# Nanobody mutations at a glutaredoxin interface

The target is a bacterial glutaredoxin.

Target sequence: MKDNYIYCSDTCPFCQRAYQLLEKRGVSFKKRHVKTQNDWDEVAEKTNRNTVPQIFINGTHIGGFDDLVAADQSGKLSKILNG

Starting nanobody, numbered sequentially along the chain: QVQLVESGGGLVQAGGSLRLSCAASGNISRILIMGWYRQTPGSQRELVATIDYRDPDEAGNTNYVDSVKGRFTISGDNAKNTVYLQMSSLKPEDTAVYYCNLRMLDYDRHGEAPYWGQGTQVTVSS

This is the structural model for those sequences.
């Protein structure tokens, strides 16, 4: 079972762009909405970051939106998905 | 850098009123949500009220926790990056530290981040 998820927020347009990129690549994923301070603390603990989106593919932390775009453009995302 | 400054807290008798203010300053980009949270010792911060500014042509959509509906009113002044909490019919249970919260876009990191004020004490005596 592949564990793909995004820490995200309904208010963030970069989260929407991350969803669109993954959907265009045919990737299924779960949204982990960040609403409470506990949610933000979890993001910090798992990623050492304080922003959303934060993307995980096959259990690997890809990073934020810019990291996802870079991984897609370099072919790294395709390798992670197919490996 | 972003700074949130709260004011308006203090001691008030039950049934009384207070108005909290929070002004955001510094590198203010697109504000998505401003709001108020409160915390008692030993508990997590809990939501009190928010105002959602995602629609730029509107005054903002408000949301309240059930325990304050009809007693508290959140409002904002977008020109001043300021949010207010009018608290009426205060109860001893409303005693807490009240924190201003800002959720704002970070265009450099292409993401959203939270910011918090230092908190202001509200004490409601019986």
């Amino acid at each position: 079972m592949k564990d793909n998820y995004i820490y995200c927020s309904d208010t963030c347009p970069f989260c929407q762009r991350a969803y669109q990129l993954l959907e265009k690549r045919g990737v299924s994923f779960k949204k982990r909405h960040v609403k409470t301070q506990n949610d933000w603390d979890e993001v910090a603990e798992k990623t050492n970051r304080n922003t959303v989106p934060q993307i995980f593919i096959n259990g690997t932390h890809i990073g934020g939106f810019d990291d996802l775009v870079a991984a897609d453009q370099s072919g790294k995302l395709s390798k992670i998905l197919n490996g | 850098q972003v700074q949130l400054v709260e004011s308006g807290g203090g001691l008030v008798q039950a049934g009384g009123s207070l108005r909290l203010s929070c002004a955001a300053s510094g590198n203010i980009s697109r504000i998505l949500i401003m709001g108020w949270y409160r915390q008692t010792p030993g508990s997590q911060r809990e939501l009190v009220a928010t105002i959602d500014y995602r629609d730029p042509d509107e005054a903002g959509n408000t949301n309240y926790v059930d325990s304050v509906k009809g007693r508290f009113t959140i409002s904002g002044d977008n020109a001043k990056n300021t949010v207010y909490l009018q608290m009426s019919s205060l109860k001893p249970e409303d005693t807490a530290v009240y924190y201003c919260n800002l959720r704002m876009l970070d265009y450099d990191r292409h993401g959203e981040a939270p910011y918090w004020g230092q908190g202001t004490q509200v004490t409601v005596s019986s």

All structures and binding outcomes here come from calculation, and none has been measured.

## Variant 1: positions 54 and 112

Mutating the nanobody's arginine 54 to tyrosine in CDR2 and glutamate 112 to valine in CDR3 is predicted to impair binding severely. In the starting design, Arg54 rests against the target's Thr11, while Glu112 hydrogen-bonds to Ser9, touches Cys12 and pairs backbones with Val52. Valine is too short and nonpolar to reproduce the Ser9 bond. However, the model cannot place this variant reliably, and either mutation could be responsible.

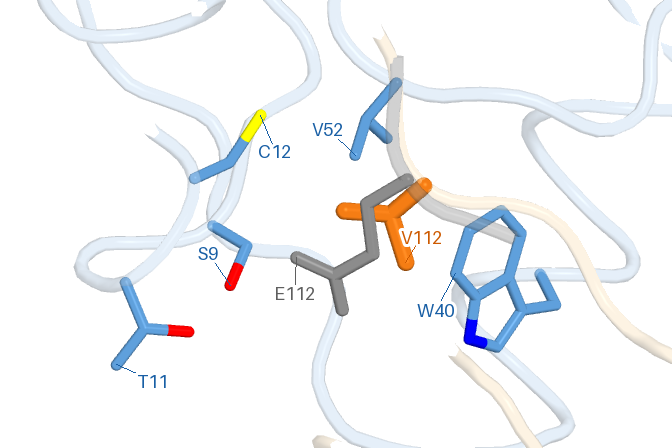
Glutamate 112 to valine near the target's Ser9, Cys12 and Val52, with the old side chain gray, the new one orange and target residues blue. Throughout, dashed lines are the polar contacts of just the one model drawn; the text goes by what most predictions agree on, which may be fewer bonds.

## Variant 2: position 109

Changing arginine 109 to proline in CDR3 is strongly disfavored by the calculation. The arginine hydrogen-bonds to the target's Asn50 and leans on Thr51, whereas the mutant has no dependable bound structure. Proline restricts the backbone, so the trouble may lie in the shape of the loop more than in the missing side chain.

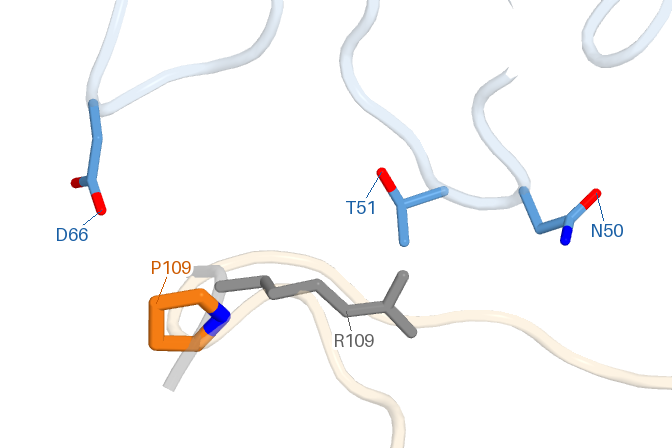
Arginine 109 to proline, with the target's Asn50, Thr51 and Asp66.

## Variant 3: position 105

With leucine 105 to methionine in CDR3, the nanobody is less likely to bind, by the model. Leu105 sits against Pro13, in a target helix. Methionine is also hydrophobic but more flexible, and may fit that ring less snugly, though the predicted complex is too uncertain to tell.

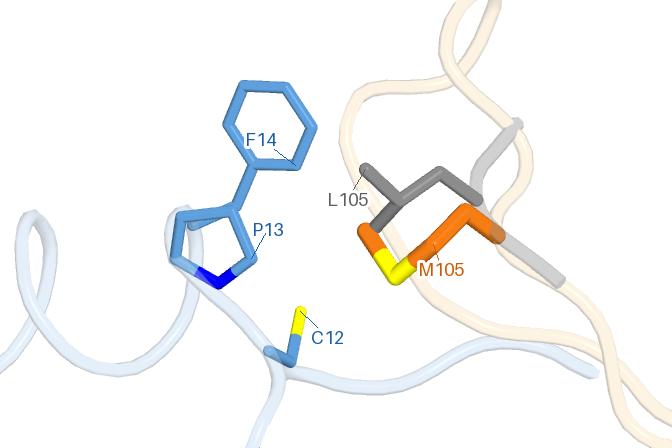
Leucine 105 to methionine beside the target's Cys12, Pro13 and Phe14.

## Variant 4: position 111

Glycine 111 to valine, in CDR3, is computed to be favorable. The glycine only grazes the target's Cys12, Phe14, Val52 and Pro53, while valine settles against Thr51. The nanobody's Arg109 gives up its contacts with Asn50 and Thr51, so these appear dispensable. Valine probably adds useful nonpolar surface and may steady the loop. This becomes the best design so far.

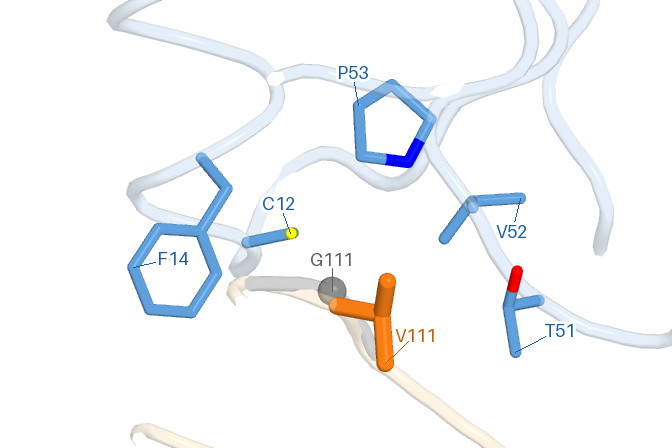
Glycine 111 to valine among the target's Cys12, Phe14, Thr51, Val52 and Pro53.

## Variant 5: positions 29, 112 and 114

Serine 29 to glutamine in CDR1, with glutamate 112 to methionine and proline 114 to arginine in CDR3, is predicted to improve binding. Position 29 makes no lasting target contact in either form. Met112 loses the hydrogen bond to the target's Ser9 but packs against Ser9, Cys12, Val52 and now Trp40, keeping the Val52 backbone pairing.

Like the proline, Arg114 lies on the target's Trp40, and it adds hydrogen bonds to Gln37 and, through the backbone, Asn50. Elsewhere, the nanobody's His110 gains contact with Phe65, its Arg103 loses a bond to the Val34 backbone, and its Leu105 leaves Cys12. The credit cannot be divided here, and all three mutations are kept.

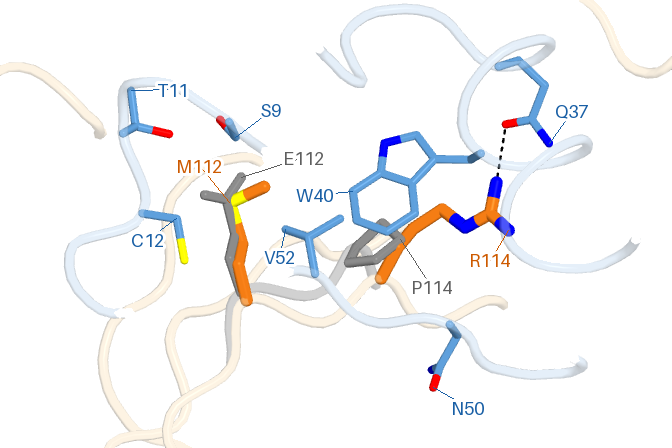
Glutamate 112 to methionine and proline 114 to arginine, with target residues including Ser9, Gln37, Trp40, Asn50 and Val52.

## Variant 6: positions 55 and 103

The calculation favors aspartate 55 to alanine in CDR2 combined with arginine 103 to isoleucine in CDR3. Neither residue at 55 engages the target consistently. Arg103 merely brushes the target's Lys35 and Trp40, whereas isoleucine packs on the tryptophan. A hydrocarbon side chain on an aromatic ring is a plausible source of the gain, although it is not tested alone. Both mutations carry forward.

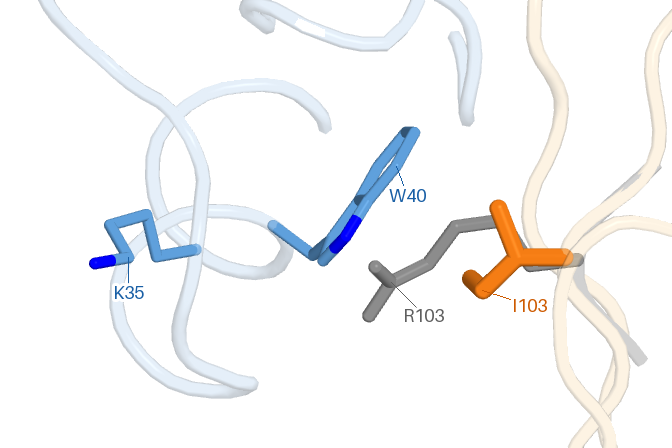
Arginine 103 to isoleucine near the target's Lys35 and Trp40.

## Variant 7: position 54

Arginine 54 to valine in CDR2 is predicted to be helpful. By this stage the arginine hardly reaches Thr11, in a target loop, and valine restores close contact. A compact nonpolar group may suit threonine's methyl better than a long, charged chain does. Val54 joins the best design so far.

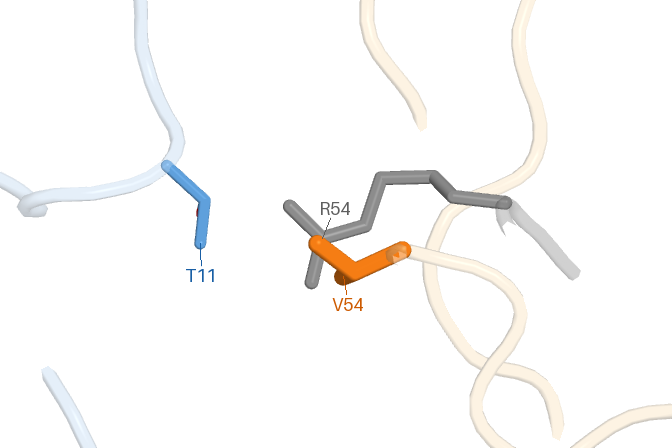
Arginine 54 to valine next to the target's Thr11.

## Variant 8: positions 54, 103 and 112

Valine 54 to threonine in CDR2, plus isoleucine 103 to leucine and methionine 112 to valine in CDR3, is computed to be very unfavorable. Thr54 and Leu103 still meet the target's Thr11 and Trp40, respectively. Val112 holds on to Cys12 and Val52 but no longer reaches Ser9 or Trp40, suggesting that length matters here. The nanobody's framework Tyr37 and CDR3 Asn101 also lose their hydrogen bonds to the target's Gln37. The set is dropped, with no single cause established.

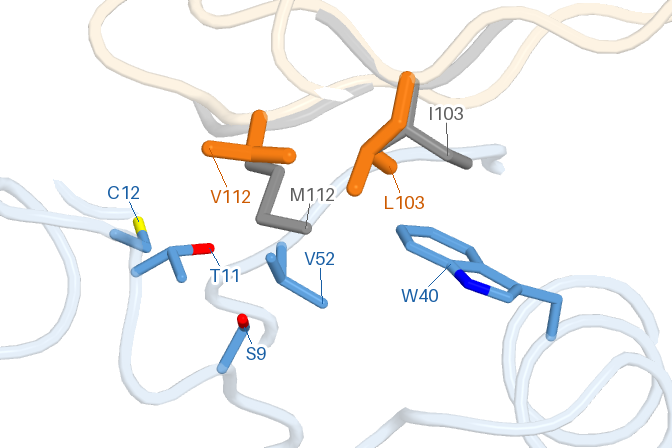
Methionine 112 to valine and isoleucine 103 to leucine, with the target's Ser9, Cys12, Trp40 and Val52.

## Variant 9: positions 106, 110 and 114

Together, aspartate 106 to tyrosine, histidine 110 to asparagine and arginine 114 to leucine, all in CDR3, make binding much less likely, by the model. Position 106 only skims the target's Phe14 either way, and Asn110 preserves histidine's contacts with Phe14, Phe65 and Asp66.

In the best design so far, Arg114 hydrogen-bonds to the target's Gln37 and Asn50 and forms a salt bridge with Asp41. Leucine keeps the Trp40 packing and backbone bonding but cannot supply those polar side-chain interactions. The nanobody's Tyr37 and Asn101 also release the target's Gln37, so the loss may center on this polar patch.

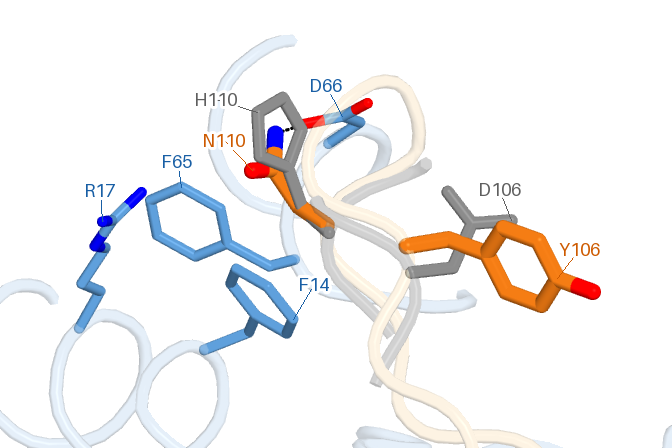
Histidine 110 to asparagine and aspartate 106 to tyrosine, with the target's Phe14, Arg17, Phe65 and Asp66.

## Variant 10: positions 32 and 114

Leucine 32 to serine in CDR1 with arginine 114 to aspartate in CDR3 is predicted to be harmful. Position 32 stays marginal to the target's Thr11. Asp114 retains the Gln37 bond, Trp40 packing and Asn50 backbone pairing, but the salt bridge disappears, and a negative charge probably sits poorly near the target's Asp41. The nanobody's Met112 also shifts from Ser9 to Thr11.

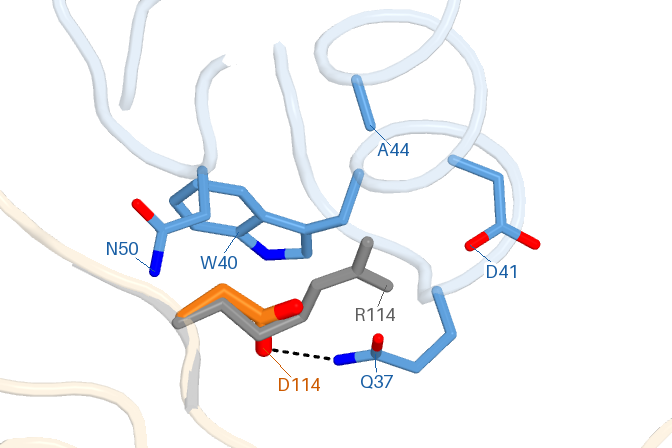
Arginine 114 to aspartate, with the target's Gln37, Trp40, Asp41 and Asn50.

## Variant 11: position 114

Reverting arginine 114 to proline in CDR3 is disfavored by the calculation. Only the packing on the target's Trp40 survives at this position, and the nanobody's Tyr37 and Asn101 let go of Gln37. Proline has neither a charge nor a backbone NH to offer. As a lone mutation, this indicates that Arg114 itself contributes to the predicted binding.

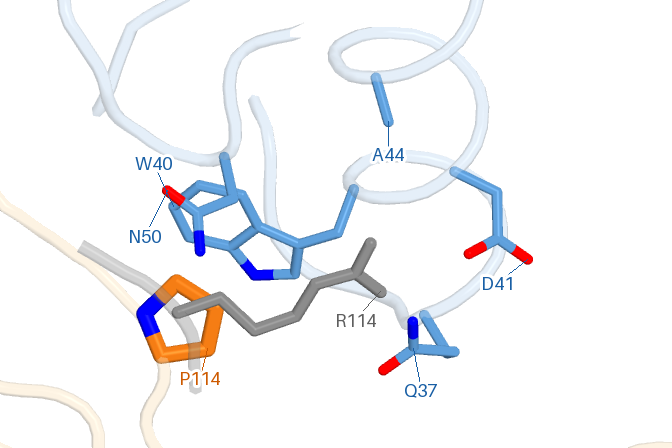
Arginine 114 to proline, with the target's Gln37, Trp40, Asp41 and Asn50.

## Variant 12: position 113

Alanine 113 to histidine in CDR3 is predicted to be harmless, with no clear benefit. Alanine scarcely meets the target's Trp40, Asn50 and Thr51. Histidine packs against the latter two and hydrogen-bonds to the Asn50 backbone. The contacts do not explain why this brings no gain, and Ala113 stays.

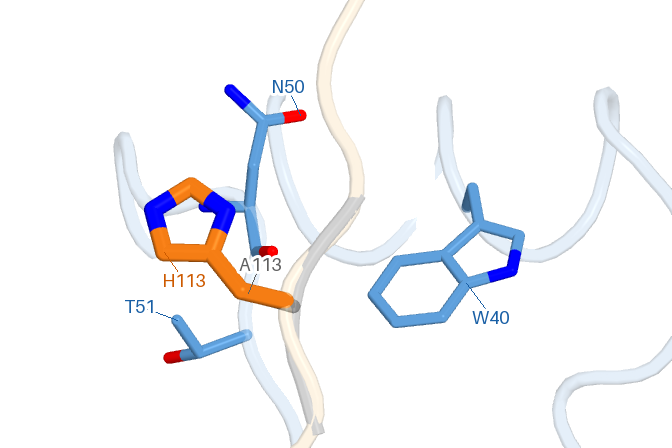
Alanine 113 to histidine beside the target's Trp40, Asn50 and Thr51.

## Variant 13: positions 109 and 114

Predicted binding is about the same with arginine 109 to tyrosine and arginine 114 to asparagine, both in CDR3. Position 109 is now peripheral, with either residue just brushing the target's Asp66. Asn114 keeps the target's Gln37, Trp40 and Asn50 backbone engaged without the Asp41 salt bridge. The nanobody's Tyr37 loses its bond to Gln37, but its Asn101 does not. The salt bridge thus seems optional, unless Tyr109 compensates. Neither mutation is adopted.

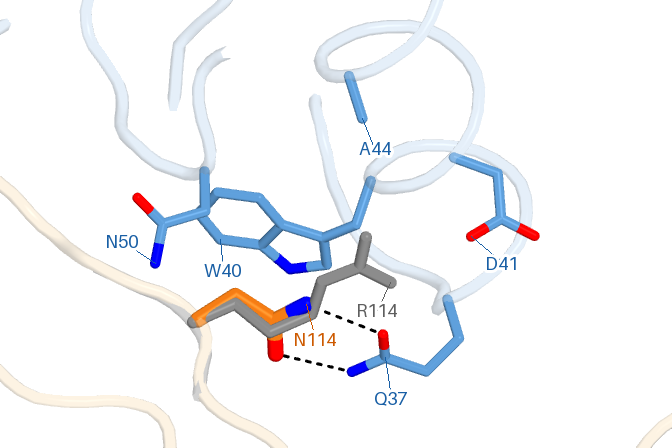
Arginine 114 to asparagine, with the target's Gln37, Trp40, Asp41 and Asn50.

## Variant 14: position 110

Histidine 110 to arginine in CDR3 is computed to be unfavorable. Both side chains pack on the target's Phe14 and Phe65, and arginine turns the hydrogen bond with Asp66 into a salt bridge. But it also brings a positive charge close to the target's Arg17, and the nanobody's Tyr37 and Asn101 lose hold of Gln37. Repulsion and those losses may outweigh the new ion pair.

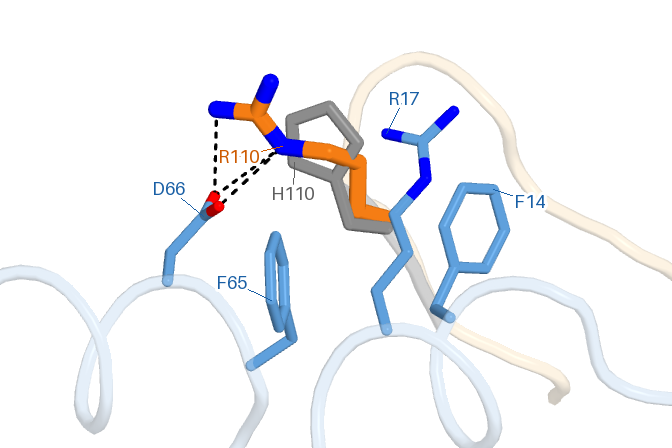
Histidine 110 to arginine among the target's Phe14, Arg17, Phe65 and Asp66.

## Variant 15: positions 112 and 114

The calculation strongly disfavors methionine 112 to phenylalanine paired with arginine 114 to glycine. No trustworthy complex emerges for this CDR3 variant. A rigid ring may not fit where methionine threads among the target's Ser9, Cys12, Trp40 and Val52, and glycine has no side chain to offer Gln37, Trp40 or Asp41.

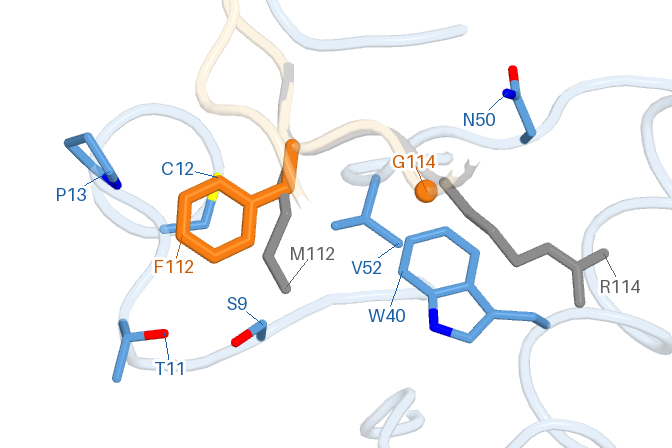
Methionine 112 to phenylalanine and arginine 114 to glycine, with target residues including Cys12, Trp40, Asn50 and Val52.

## Variant 16: positions 32 and 114

Leucine 32 to tyrosine in CDR1 and arginine 114 to serine in CDR3 are jointly predicted to impair binding. Where leucine grazes the target's Thr11, tyrosine packs against it and bonds to its backbone. Ser114 keeps Trp40 and the Asn50 backbone but is apparently too short for Gln37 and cannot form the Asp41 salt bridge. The nanobody's Tyr37 and Asn101 also lose Gln37, so any gain at Thr11 seems outweighed.

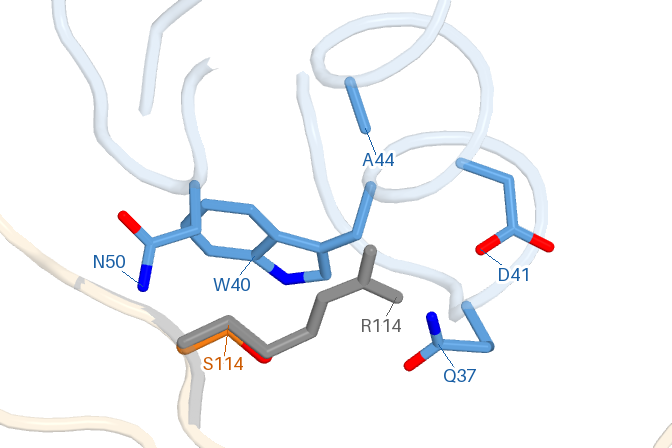
Arginine 114 to serine, with the target's Gln37, Trp40, Asp41 and Asn50.

## Variant 17: positions 105, 111 and 114

Leucine 105 to glutamate, valine 111 to leucine and arginine 114 to threonine, all in CDR3, are predicted to be very harmful in combination. Positions 105 and 111 still touch the target's Pro13 and Thr51, though a carboxylate is probably a poor partner for proline's nonpolar ring. Thr114 retains Trp40 and the Asn50 backbone but loses Gln37 and Asp41, and the nanobody's Tyr37 and Asn101 stop bonding to Gln37. Several costs may add up.

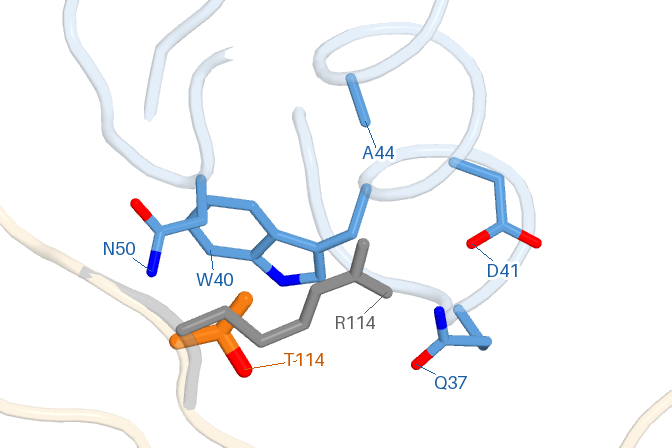
Arginine 114 to threonine, with the target's Gln37, Trp40, Asp41 and Asn50.

## Variant 18: positions 103 and 114

With isoleucine 103 to leucine and arginine 114 to glutamine in CDR3, the model rates binding as less likely. Both positions still pack on the target's Trp40. Gln114 bonds to Gln37 and the Asn50 backbone, much as asparagine does, and likewise lacks the salt bridge. Here, though, the nanobody's Asn101 loses Gln37 along with Tyr37, which might explain the difference. Either mutation could cause that shift.

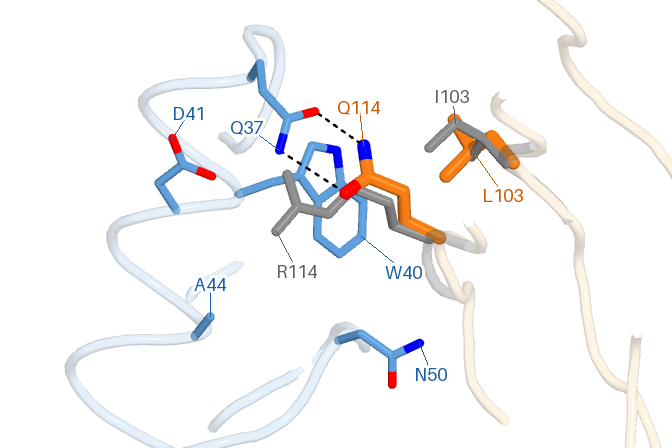
Arginine 114 to glutamine and isoleucine 103 to leucine, with the target's Gln37, Trp40, Asp41 and Asn50.

## Variant 19: positions 105, 107 and 112

Leucine 105 to phenylalanine, tyrosine 107 to histidine and methionine 112 to tryptophan are computed to be highly unfavorable together. The original CDR3 residues cover the target's Pro13, Phe14 and the area between Cys12 and Trp40, respectively. Bulkier rings at 105 and 112 may crowd these sites, while histidine offers Phe14 less surface. With no reliable bound structure, this remains conjecture.

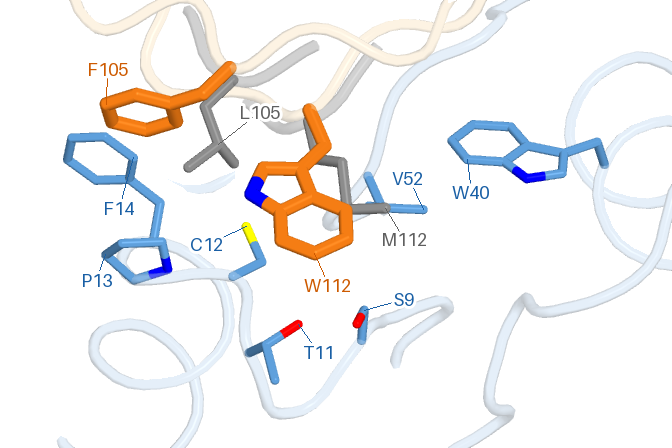
Methionine 112 to tryptophan and leucine 105 to phenylalanine, with target residues including Cys12, Pro13, Phe14 and Trp40.

## The best design overall

Variant 7 comes out on top, with a confidently modelled interface and far better predicted binding than the start. Its new residues are Gln29, Val54, Ala55, Ile103, Val111, Met112 and Arg114.

Final sequence: QVQLVESGGGLVQAGGSLRLSCAASGNIQRILIMGWYRQTPGSQRELVATIDYVAPDEAGNTNYVDSVKGRFTISGDNAKNTVYLQMSSLKPEDTAVYYCNLIMLDYDRHVMARYWGQGTQVTVSS

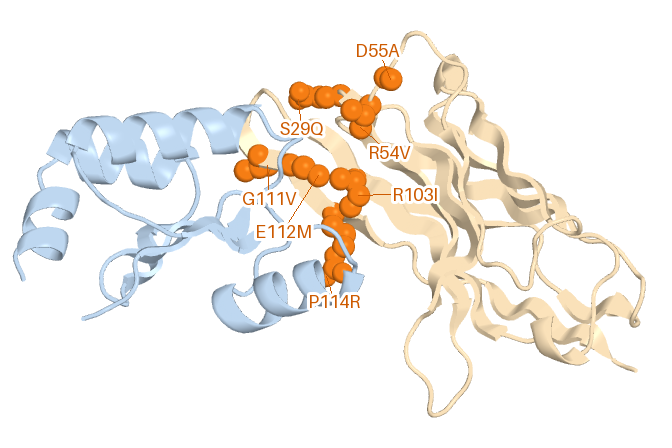
The final complex, with the target pale blue, the nanobody pale orange and the side chains that differ from the start as orange spheres.

## What this target wants

The predictions favor an interface carried mainly by CDR3, with nonpolar side chains of modest bulk. Valines at nanobody positions 54 and 111 suit the target's Thr11 and Thr51. The nanobody's Ile103 covers Trp40, its Leu105 and Tyr107 cover Pro13 and Phe14, and its long, flexible Met112 spans Cys12 to Trp40 while pairing backbones with Val52.

The preferred polar anchors are the nanobody's His110, facing the target's Asp66, and Arg114, which engages Gln37, Trp40, Asp41 and Asn50. Asparagine is the only replacement at 114 that keeps pace, and only tested alongside Tyr109. Support for the target's Gln37 also looks valuable, since every variant seen to lose its bond with the nanobody's Asn101 fares worse.

The calculations argue against proline at nanobody positions 109 and 114, methionine at 105, and arginine at 110, near the target's Arg17. Less certainly, because they come with other mutations, they also discourage valine or large rings at 112 and acidic, nonpolar or very small side chains at 114.